# An antibody Fv against CDAN1-interacting nuclease 1

The target was CDAN1-interacting nuclease 1 from a Euryarchaeota archaeon, possibly a single domain of it.

Target sequence: MLCDYFEGEGVRFRRQEELLAEQQKEHGRPISTPDLLMIDLVEINGVPISWIDAKHFYGANLSFPRKKTKKQVGRYVDEWGTGAVVYRHGFCAGLKVGGALLLDSSPLDLSKLIQD

Starting heavy (H:) and light (L:) chains, each numbered sequentially: VH: DVQLQESGPSLVKPSQTLSLTCSVTGDSITSGAWSWIRKFPGNRLEYMGYVNISGNTYYNPSLKSRISITRDTSKNQYYLDLNSVTTEDTATYYCANLRNDYWGQGTLVTVSA VL: DIVLTQSPATLSVTPGNSVSLSCRASQSVSSSLHWYQQKSHESPRLLIKYTSFRGSGIPSRFRGRGRGTRFRLSINSVETEDFGMYFCQQSFDQIDTFGGGTKLEIK

Structure prediction before any mutation:
């Protein structure tokens, strides 16, 4: 679904399964594997985005789910910069995750900054 | 500039061990995964195996226990040993880092009595 | 083992015409399929990585597409320097594999 959307918009990206295979070979384990890693320079809702990670659970402001997501996002930001977390079922108004744009299923304001 | 250079004997007798060295300049061999690939007469390519960033090795099952890949990070070199060779092991051997498209020039090894 | 089957084995073409080369995988390799060119007495040279991304310095007449098990390399307006061997390679599995190659030759 998310990959199909960005393919339909003409955005180039690498998929998580490719990143997993590559990192398993080079490092012997996964290190930093968002669902999508952008190759094209794109903005979503005016924010430059290098990666996207989709969550199939509601984005509750609970200690354990929030801490797990912050840890994961921290690895992605250190490697590739600002990204987005898509909560397919939405998230609470008070939830914050540093270094990530939080999205739900709402329409996106997508633009490409530079094309290959 | 990164350069890879294969070195070793060009002629090996059957049943002996084929031993090759890849010397890498311009990059550290601890920065990526480093492979051995061979090209048979008739233009068929075979991926033989690699050593990864952590020094772990992975081999083509077709070579079973005959293959060993090692490295010496102080010399910035990695090595191929292929045991119990036969004439079917006659090929041009390449060292390579495929992620960065680094290839040696290749060295022809003939296995002949 | 992931087997890559390339077709045709040989492709004869007059310079200026366009060609398409096929690579089929015995199981999905996602987009981890790459194309190499090898001319006589040279090392392989990366043309296309991850299905569709040209390697450094590769002319735009080389284009790749596909995903999963079916991949194609297109060469628009073949030039005389394009003749030689073309190989696909998958990097999805722990151990890479190469296709059997397509020889591109002058008609």
């Amino acid at each position: 679904m998310l990959c199909d959307y960005f393919e339909g918009e003409g955005v180039r990206f690498r998929r998580q399964e490719e990143l997993l295979a590559e990192q398993q070979k080079e490092h012997g384990r996964p290190i930093s594997t968002p669902d999508l890693l952008m190759i094209d320079l794109v903005e979503i809702n005016g924010v430059p985005i290098s990666w996207i990670d989709a969550k199939h659970f509601y984005g509750a402001n609970l200690s354990f789910p929030r801490k797990k997501t912050k840890k994961q996002v921290g690895r992605y930001v250190d490697e590739w910069g600002t990204g987005a977390v898509v909560y397919r079922h939405g998230f609470c108004a008070g939830l914050k995750v540093g270094g990530a744009l939080l999205l739900d299923s709402s329409p996106l304001d997508l633009s490409k900054l530079i094309q290959d | 500039d990164v350069q890879l250079q294969e070195s070793g004997p060009s002629l090996v007798k059957p049943s002996q061990t084929l031993s090759l060295t890849c010397s890498v300049t311009g990059d550290s061999i601890t920065s990526g995964a480093w492979s051995w690939i061979r090209k048979f007469p008739g233009n068929r390519l075979e991926y033989m195996g690699y050593v990864n960033i952590s020094g772990n090795t992975y081999y083509n099952p077709s070579l079973k226990s005959r293959i060993s890949i090692t490295r010496d990070t102080s010399k910035n070199q990695y090595y191929l040993d292929l045991n119990s060779v036969t004439t079917e092991d006659t090929a041009t051997y390449y060292c390579a880092n495929l992620r960065n498209d680094y290839w040696g020039q290749g060295t022809l090894v003939t296995v002949s009595a | 083992d992931i087997v890559l089957t390339q077709s045709p084995a040989t492709l004869s073409v007059t310079p200026g015409n366009s060609v398409s080369l096929s690579c089929r995988a015995s199981q999905s390799v996602s987009s981890s399929l790459h194309w190499y060119q090898q001319k006589s007495h040279e090392s392989p040279r990366l043309l296309i990585k991850y299905t569709s991304f040209r390697g450094s310095g590769i002319p735009s007449r080389f284009r790749g597409r596909g995903r999963g098990t079916r991949f194609r390399l297109s060469i628009n307006s073949v030039e005389t320097e394009d003749f030689g061997m073309y190989f696909c390679q998958q990097s999805f599995d722990q151990i890479d594999t190469f296709g059997g190659g397509t020889k591109l030759e002058i008609k």

All structures and binding effects described here were computed, not measured.

## H:R99N

In CDR-H3, H:R99 formed salt bridges with target E22 and E26, while lying close to the like-charged target R14. In the H:R99N mutant, predicted recognition of the target was far poorer than in the starting design, which remained the incumbent. No reliable bound arrangement emerged. Asparagine is short and uncharged, so it probably could not replace arginine between the glutamates.

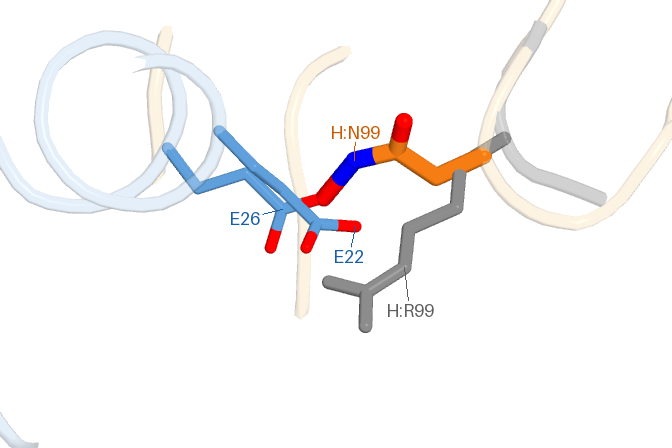
H:R99N with target E22 and E26; close-ups show the old side chain in gray, the new one in orange and target residues in blue. Throughout, dashed lines are the polar contacts of just the one model drawn; the text follows the consensus of the predictions, so the two can differ.

## H:R99T

The same arginine, paired with target E22 and E26, was changed to threonine. H:R99T appeared to impair modelled binding severely and was discarded. The complex again could not be placed with confidence, suggesting that a small hydroxyl-bearing side chain also lacked the necessary reach and charge.

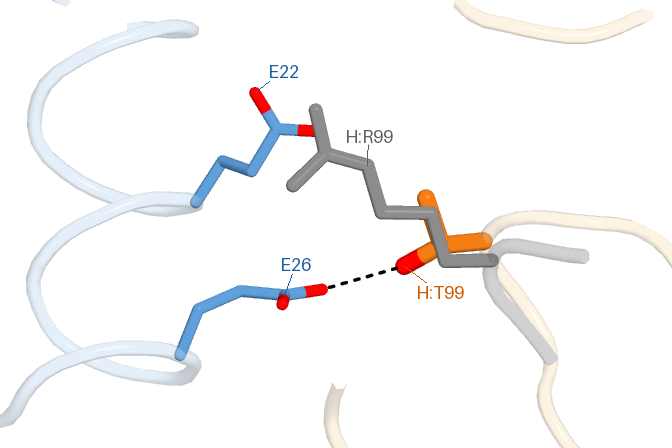
H:R99T beside target E22 and E26.

## L:S30G and L:S31I

In CDR-L1, L:S30 hydrogen-bonded to target E17 and L:S31 to target E18. The predicted verdict on replacing them with glycine and isoleucine was much worse, and the incumbent stayed. The mutant had no dependable binding geometry. Removing both hydroxyls may have left the carboxylates without partners, although the edits could not be judged separately.

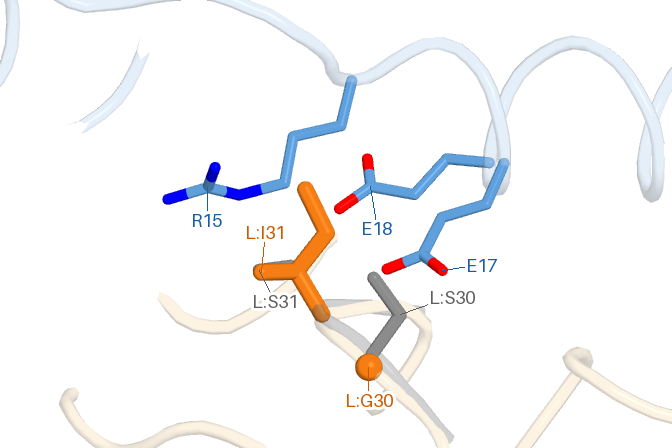
L:S30G and L:S31I overlaid on the incumbent's pose, with target R15, E17 and E18.

## L:F53Y and L:F92I

L:F53 in CDR-L2 rested against target R12 and I39, and L:F92 in CDR-L3 against target E17 and A21. With tyrosine and isoleucine in their places, predicted affinity was roughly maintained, and neither edit was adopted. L:Y53 kept its neighbours and added a hydrogen bond to the backbone of target F13, while L:I92 touched only target E17. A small gain may have offset a small loss, or neither may have mattered.

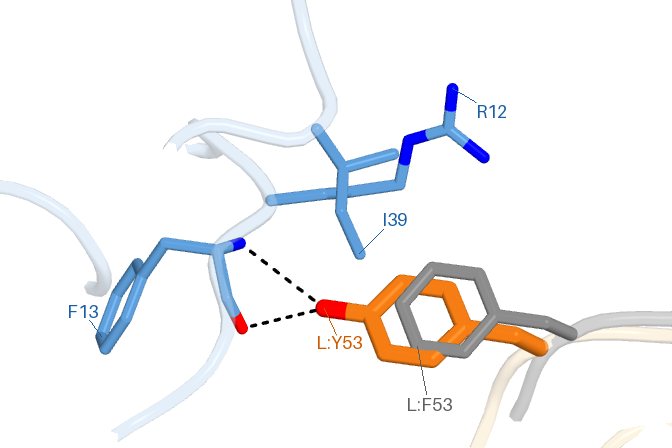
L:F53Y among target R12, F13 and I39.

## L:D93E and L:D96E

In CDR-L3, L:D93 grazed target K25, and L:D96 formed a salt bridge with it. Carrying glutamate at both positions, the binder was predicted to interact far more weakly than the incumbent, so both aspartates stayed. No credible complex was obtained. Since charge was conserved, the extra length of one or both side chains probably disturbed the fit around the lysine.

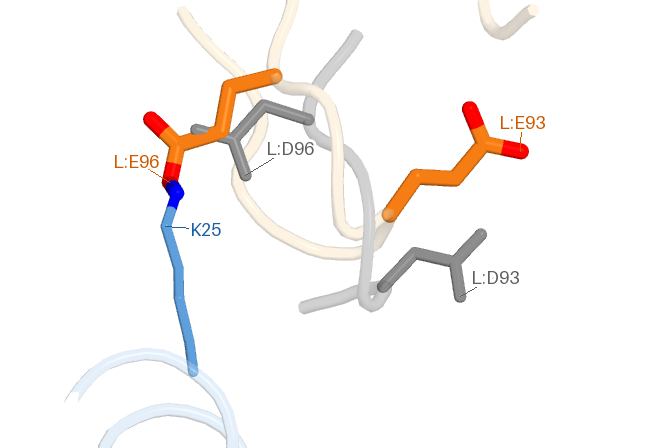
L:D93E and L:D96E near target K25.

## L:S32R

L:S32 in CDR-L1 made only glancing contact with target E18. In the L:S32R mutant, computed recognition was far poorer, and the edit was dropped. Its position on the target was unresolved. A cation might seem suited to this acidic helix, but arginine probably needed more room than the site offered.

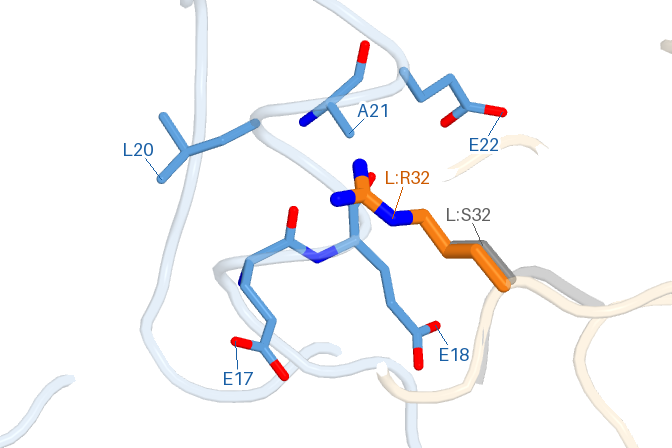
L:S32R superposed on the incumbent's pose, with target E17, E18, L20, A21 and E22.

## L:F53S

This edit replaced the L:F53 ring, which lay against target R12 and I39, with serine. L:F53S appeared to improve predicted binding, and the mutant became the incumbent. L:S53 touched only target I39. Elsewhere, L:Y50 lost its hydrogen bond to target R14, and framework L:R67 ceased packing against target R15. These losses do not explain the gain, though easing the approach of like-charged arginines may have helped.

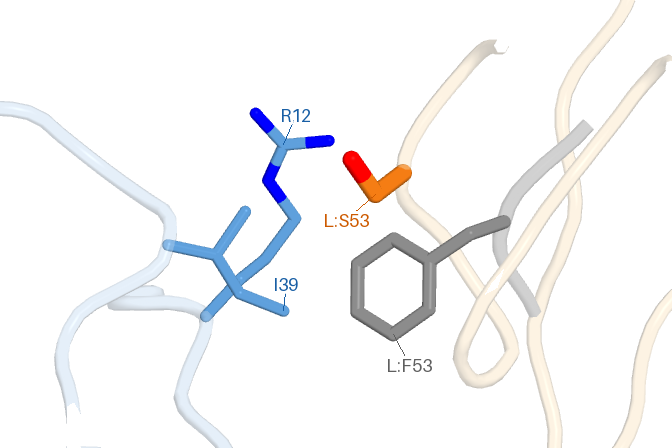
L:F53S with target R12 and I39.

## H:S54Y and L:Y50K

H:S54 in CDR-H2 brushed target E26 and H27. L:Y50 in CDR-L2 lay against target R14 and E18 and hydrogen-bonded to target E22. With tyrosine at the first site and lysine at the second, predicted affinity decreased sharply, and the pair was rejected. No trustworthy pose remained. The lysine may have been repelled by target R14, or the new tyrosine may have crowded CDR-H2.

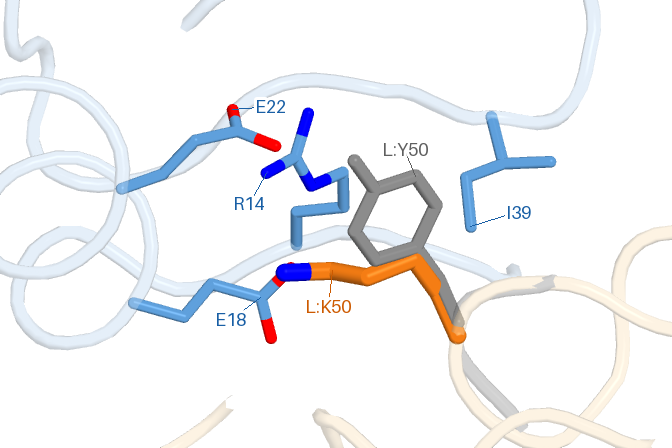
L:Y50K laid onto the incumbent's pose, with target R14, E18, E22 and I39.

## L:S32Y

L:S32, at the margin of target E18, was changed to tyrosine. Carrying L:S32Y, the binder formed a far weaker modelled interaction, and the incumbent stood. The bound geometry was uncertain. Arginine and tyrosine differ in chemistry but share bulk, which pointed to limited space against the target helix.

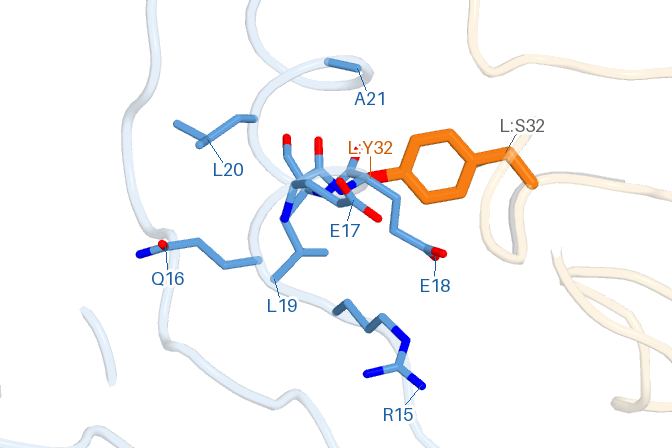
L:S32Y overlaid on the incumbent's pose, with target residues R15 through A21.

## H:I53S

H:I53 in CDR-H2 made a main-chain hydrogen bond with target E26 and nestled against target E26 and H27. In the H:I53S mutant, predicted recognition was improved, making it the new incumbent. Serine preserved the main-chain bond and added hydrogen bonds to target H27 and the backbone of target E26. A small hydroxyl group probably suited this polar helix end better than a branched hydrocarbon.

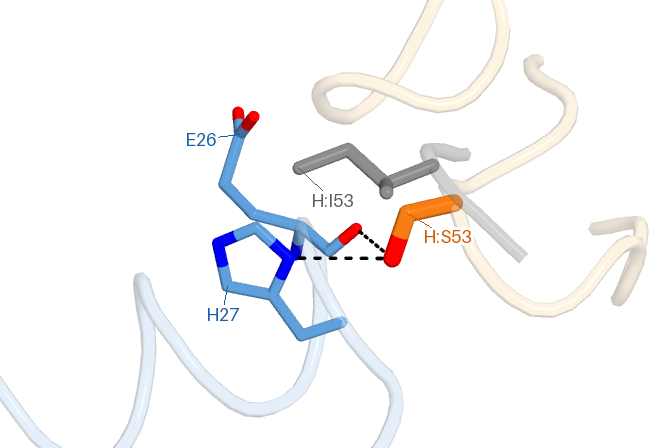
H:I53S beside target E26 and H27.

## L:R54G

L:R54 in CDR-L2 only skimmed target D116. Replacing it with glycine appeared to have little effect on computed binding, and the arginine was retained. L:G54 made no persistent contact with the target, suggesting that this peripheral encounter had contributed little.

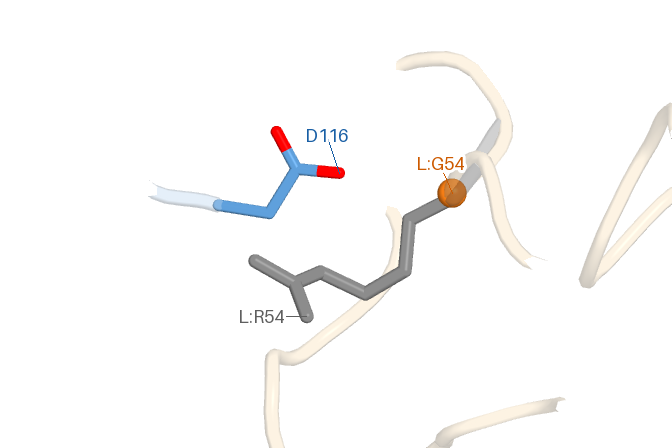
L:R54G near target D116.

## H:S53L and L:Y50A

H:S53 hydrogen-bonded to target E26 and H27, while L:Y50 leaned on target R14 and hydrogen-bonded to target E22. With leucine and alanine substituted, the prediction was decidedly worse, and both edits were set aside. No convincing complex formed in the model. Each edit removed a hydroxyl, but isoleucine had been tolerated at H:53, making loss of the tyrosine the likelier, though unproven, cause.

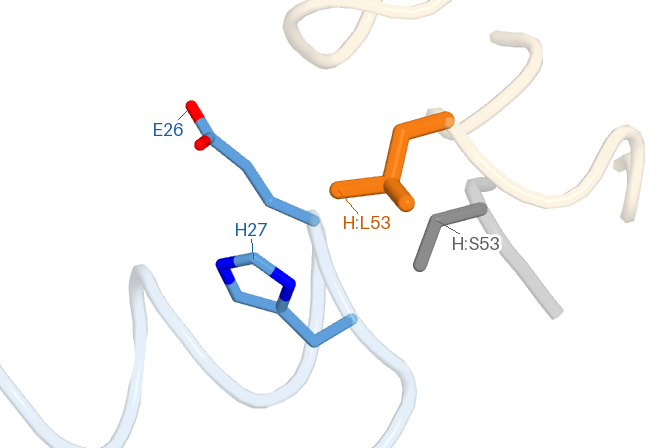
H:S53L with target E26 and H27.

## L:F92E

The L:F92 ring covered target E17, E18 and A21. The L:F92E mutant's predicted affinity decreased, so phenylalanine stayed. The glutamate found no lasting partner, and L:S31 lost its backbone hydrogen bond to target E18, although H:Y50 gained one to the backbone of target K25. The acidic patch probably repelled a carboxylate, whereas it had accepted nonpolar isoleucine in an earlier paired edit.

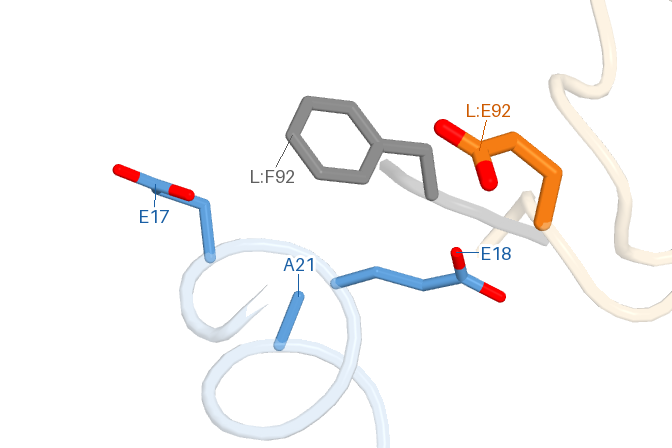
L:F92E facing target E17, E18 and A21.

## H:R99M

In this incumbent, H:R99 lay along target E22 and E26 and formed a salt bridge with the former. Carrying H:R99M, the binder was predicted to interact more weakly, and the edit was not kept. Methionine still touched both glutamates but could not form an ion pair. Its length probably preserved the packing without replacing the value of the charge.

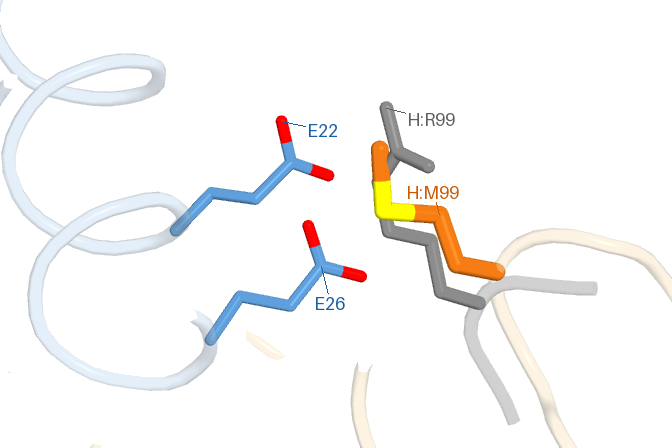
H:R99M alongside target E22 and E26.

## L:S30K

L:S30 hydrogen-bonded to target E17. In the L:S30K mutant, modelled recognition was about equal to that of the incumbent, which was retained. Lysine contacted target E17 and E18 and formed a salt bridge with E17. The cost of desolvating and ordering a flexible side chain may have cancelled the benefit.

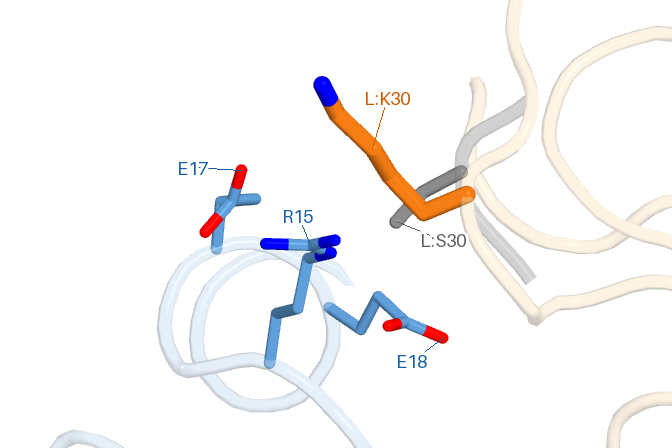
L:S30K with target R15, E17 and E18.

## H:R99H

H:R99, salt-bridged to target E22 and resting on target E26, was changed to histidine. H:R99H appeared to impair predicted binding and was rejected. Histidine hydrogen-bonded to both glutamates. Meanwhile, L:R67 regained contact with target R15, and L:S31 lost its backbone bond to target E18. As with the other replacements here, a largely neutral side chain seemed an inadequate substitute for a long cation.

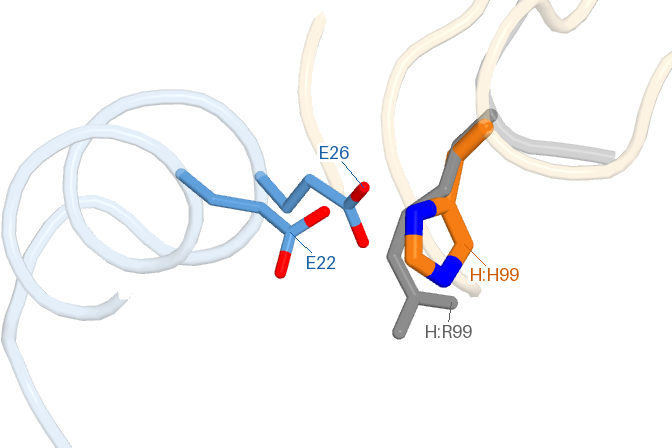
H:R99H beside target E22 and E26.

## H:N52R and L:S30K

H:N52 in CDR-H2 hydrogen-bonded to the backbone of target K25 and touched target E26, while L:S30 bonded to target E17. With arginine and lysine in their places, the computed outcome was far worse, leaving the incumbent unchanged. The mutant could not be positioned reliably. Because L:S30K alone had been neutral, H:N52R was the probable cause, perhaps by crowding the helix end and breaking the bond to its backbone.

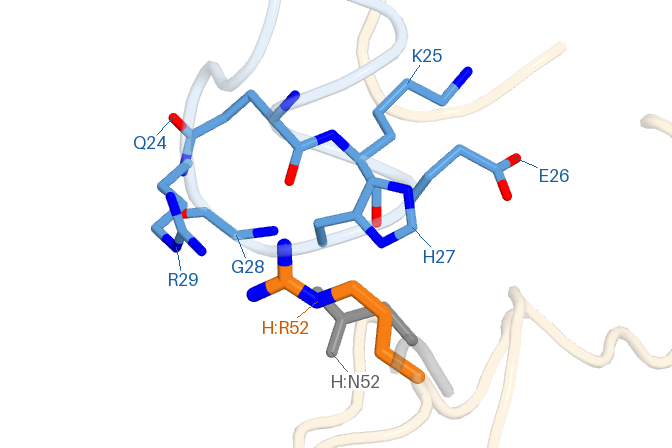
H:N52R superposed on the incumbent's pose, with target Q24, K25, E26, H27, G28 and R29.

## L:S52F and L:D93G

L:S52 in CDR-L2 made a backbone hydrogen bond to target R12, and L:D93 made one to target K25. With phenylalanine and glycine at these positions, predicted affinity increased, and the mutant became the incumbent. L:F52 gave up its hydrogen bond but settled against target R12 and I39, the surface once covered by L:F53. L:G93 kept its bond, which needed no side chain. H:R99 also gained a salt bridge with target E79, and L:S30 a hydrogen bond to target E18. New packing or removal of a negative charge may have helped, but neither edit was tested alone.

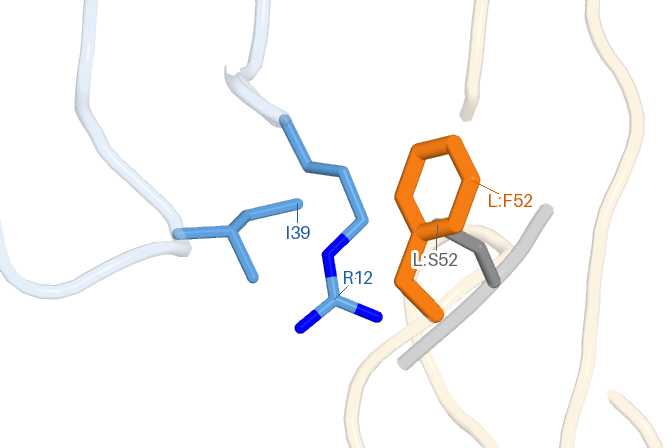
L:S52F with target R12 and I39.

## The resulting design

The best design overall carried H:I53S, L:S52F, L:F53S and L:D93G. It was predicted to bind far better than the starting design, with a confidently modelled interface.

Final sequences: VH: DVQLQESGPSLVKPSQTLSLTCSVTGDSITSGAWSWIRKFPGNRLEYMGYVNSSGNTYYNPSLKSRISITRDTSKNQYYLDLNSVTTEDTATYYCANLRNDYWGQGTLVTVSA VL: DIVLTQSPATLSVTPGNSVSLSCRASQSVSSSLHWYQQKSHESPRLLIKYTFSRGSGIPSRFRGRGRGTRFRLSINSVETEDFGMYFCQQSFGQIDTFGGGTKLEIK

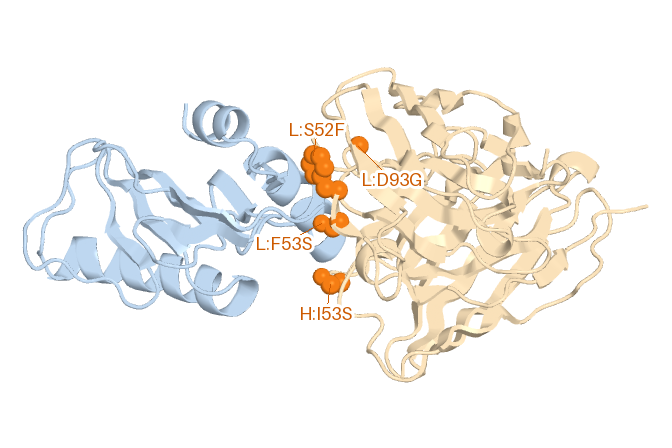
The whole final complex, with the target in pale blue, the binder in pale orange and side chains that differ from the start as orange spheres.

## What the target asked of a binder

The modelled interface centred on the target's acidic helix from E17 to H27. The predictions favored a long cation at H:99, where arginine finally paired with target E22 and E79 and lay against E26. Asparagine, threonine, methionine and histidine all fell short.

At the helix end, they favored compact hydrogen-bonding residues, H:N52 and H:S53. Target K25 was held by L:D96, H:Y50 and the backbones of L:S91 and L:G93. Around target E17 and E18, the preferred arrangement was serine at L:31, a small residue at L:32 and a nonpolar one at L:92, while L:30 accepted serine or lysine. Beside the helix, the best design kept L:Y50 against target R14 and E22 and combined an aromatic L:52 with a small L:53 at target R12 and I39. Support for L:31, L:50, L:52 and L:96 came only from paired edits.

The predictions argued against bulk at L:32 and probably H:52, an acid at L:92, and lengthening both CDR-L3 aspartates together. Charge at L:30 or L:54 made little difference, so the modelled value of a charged side chain depended on where it sat.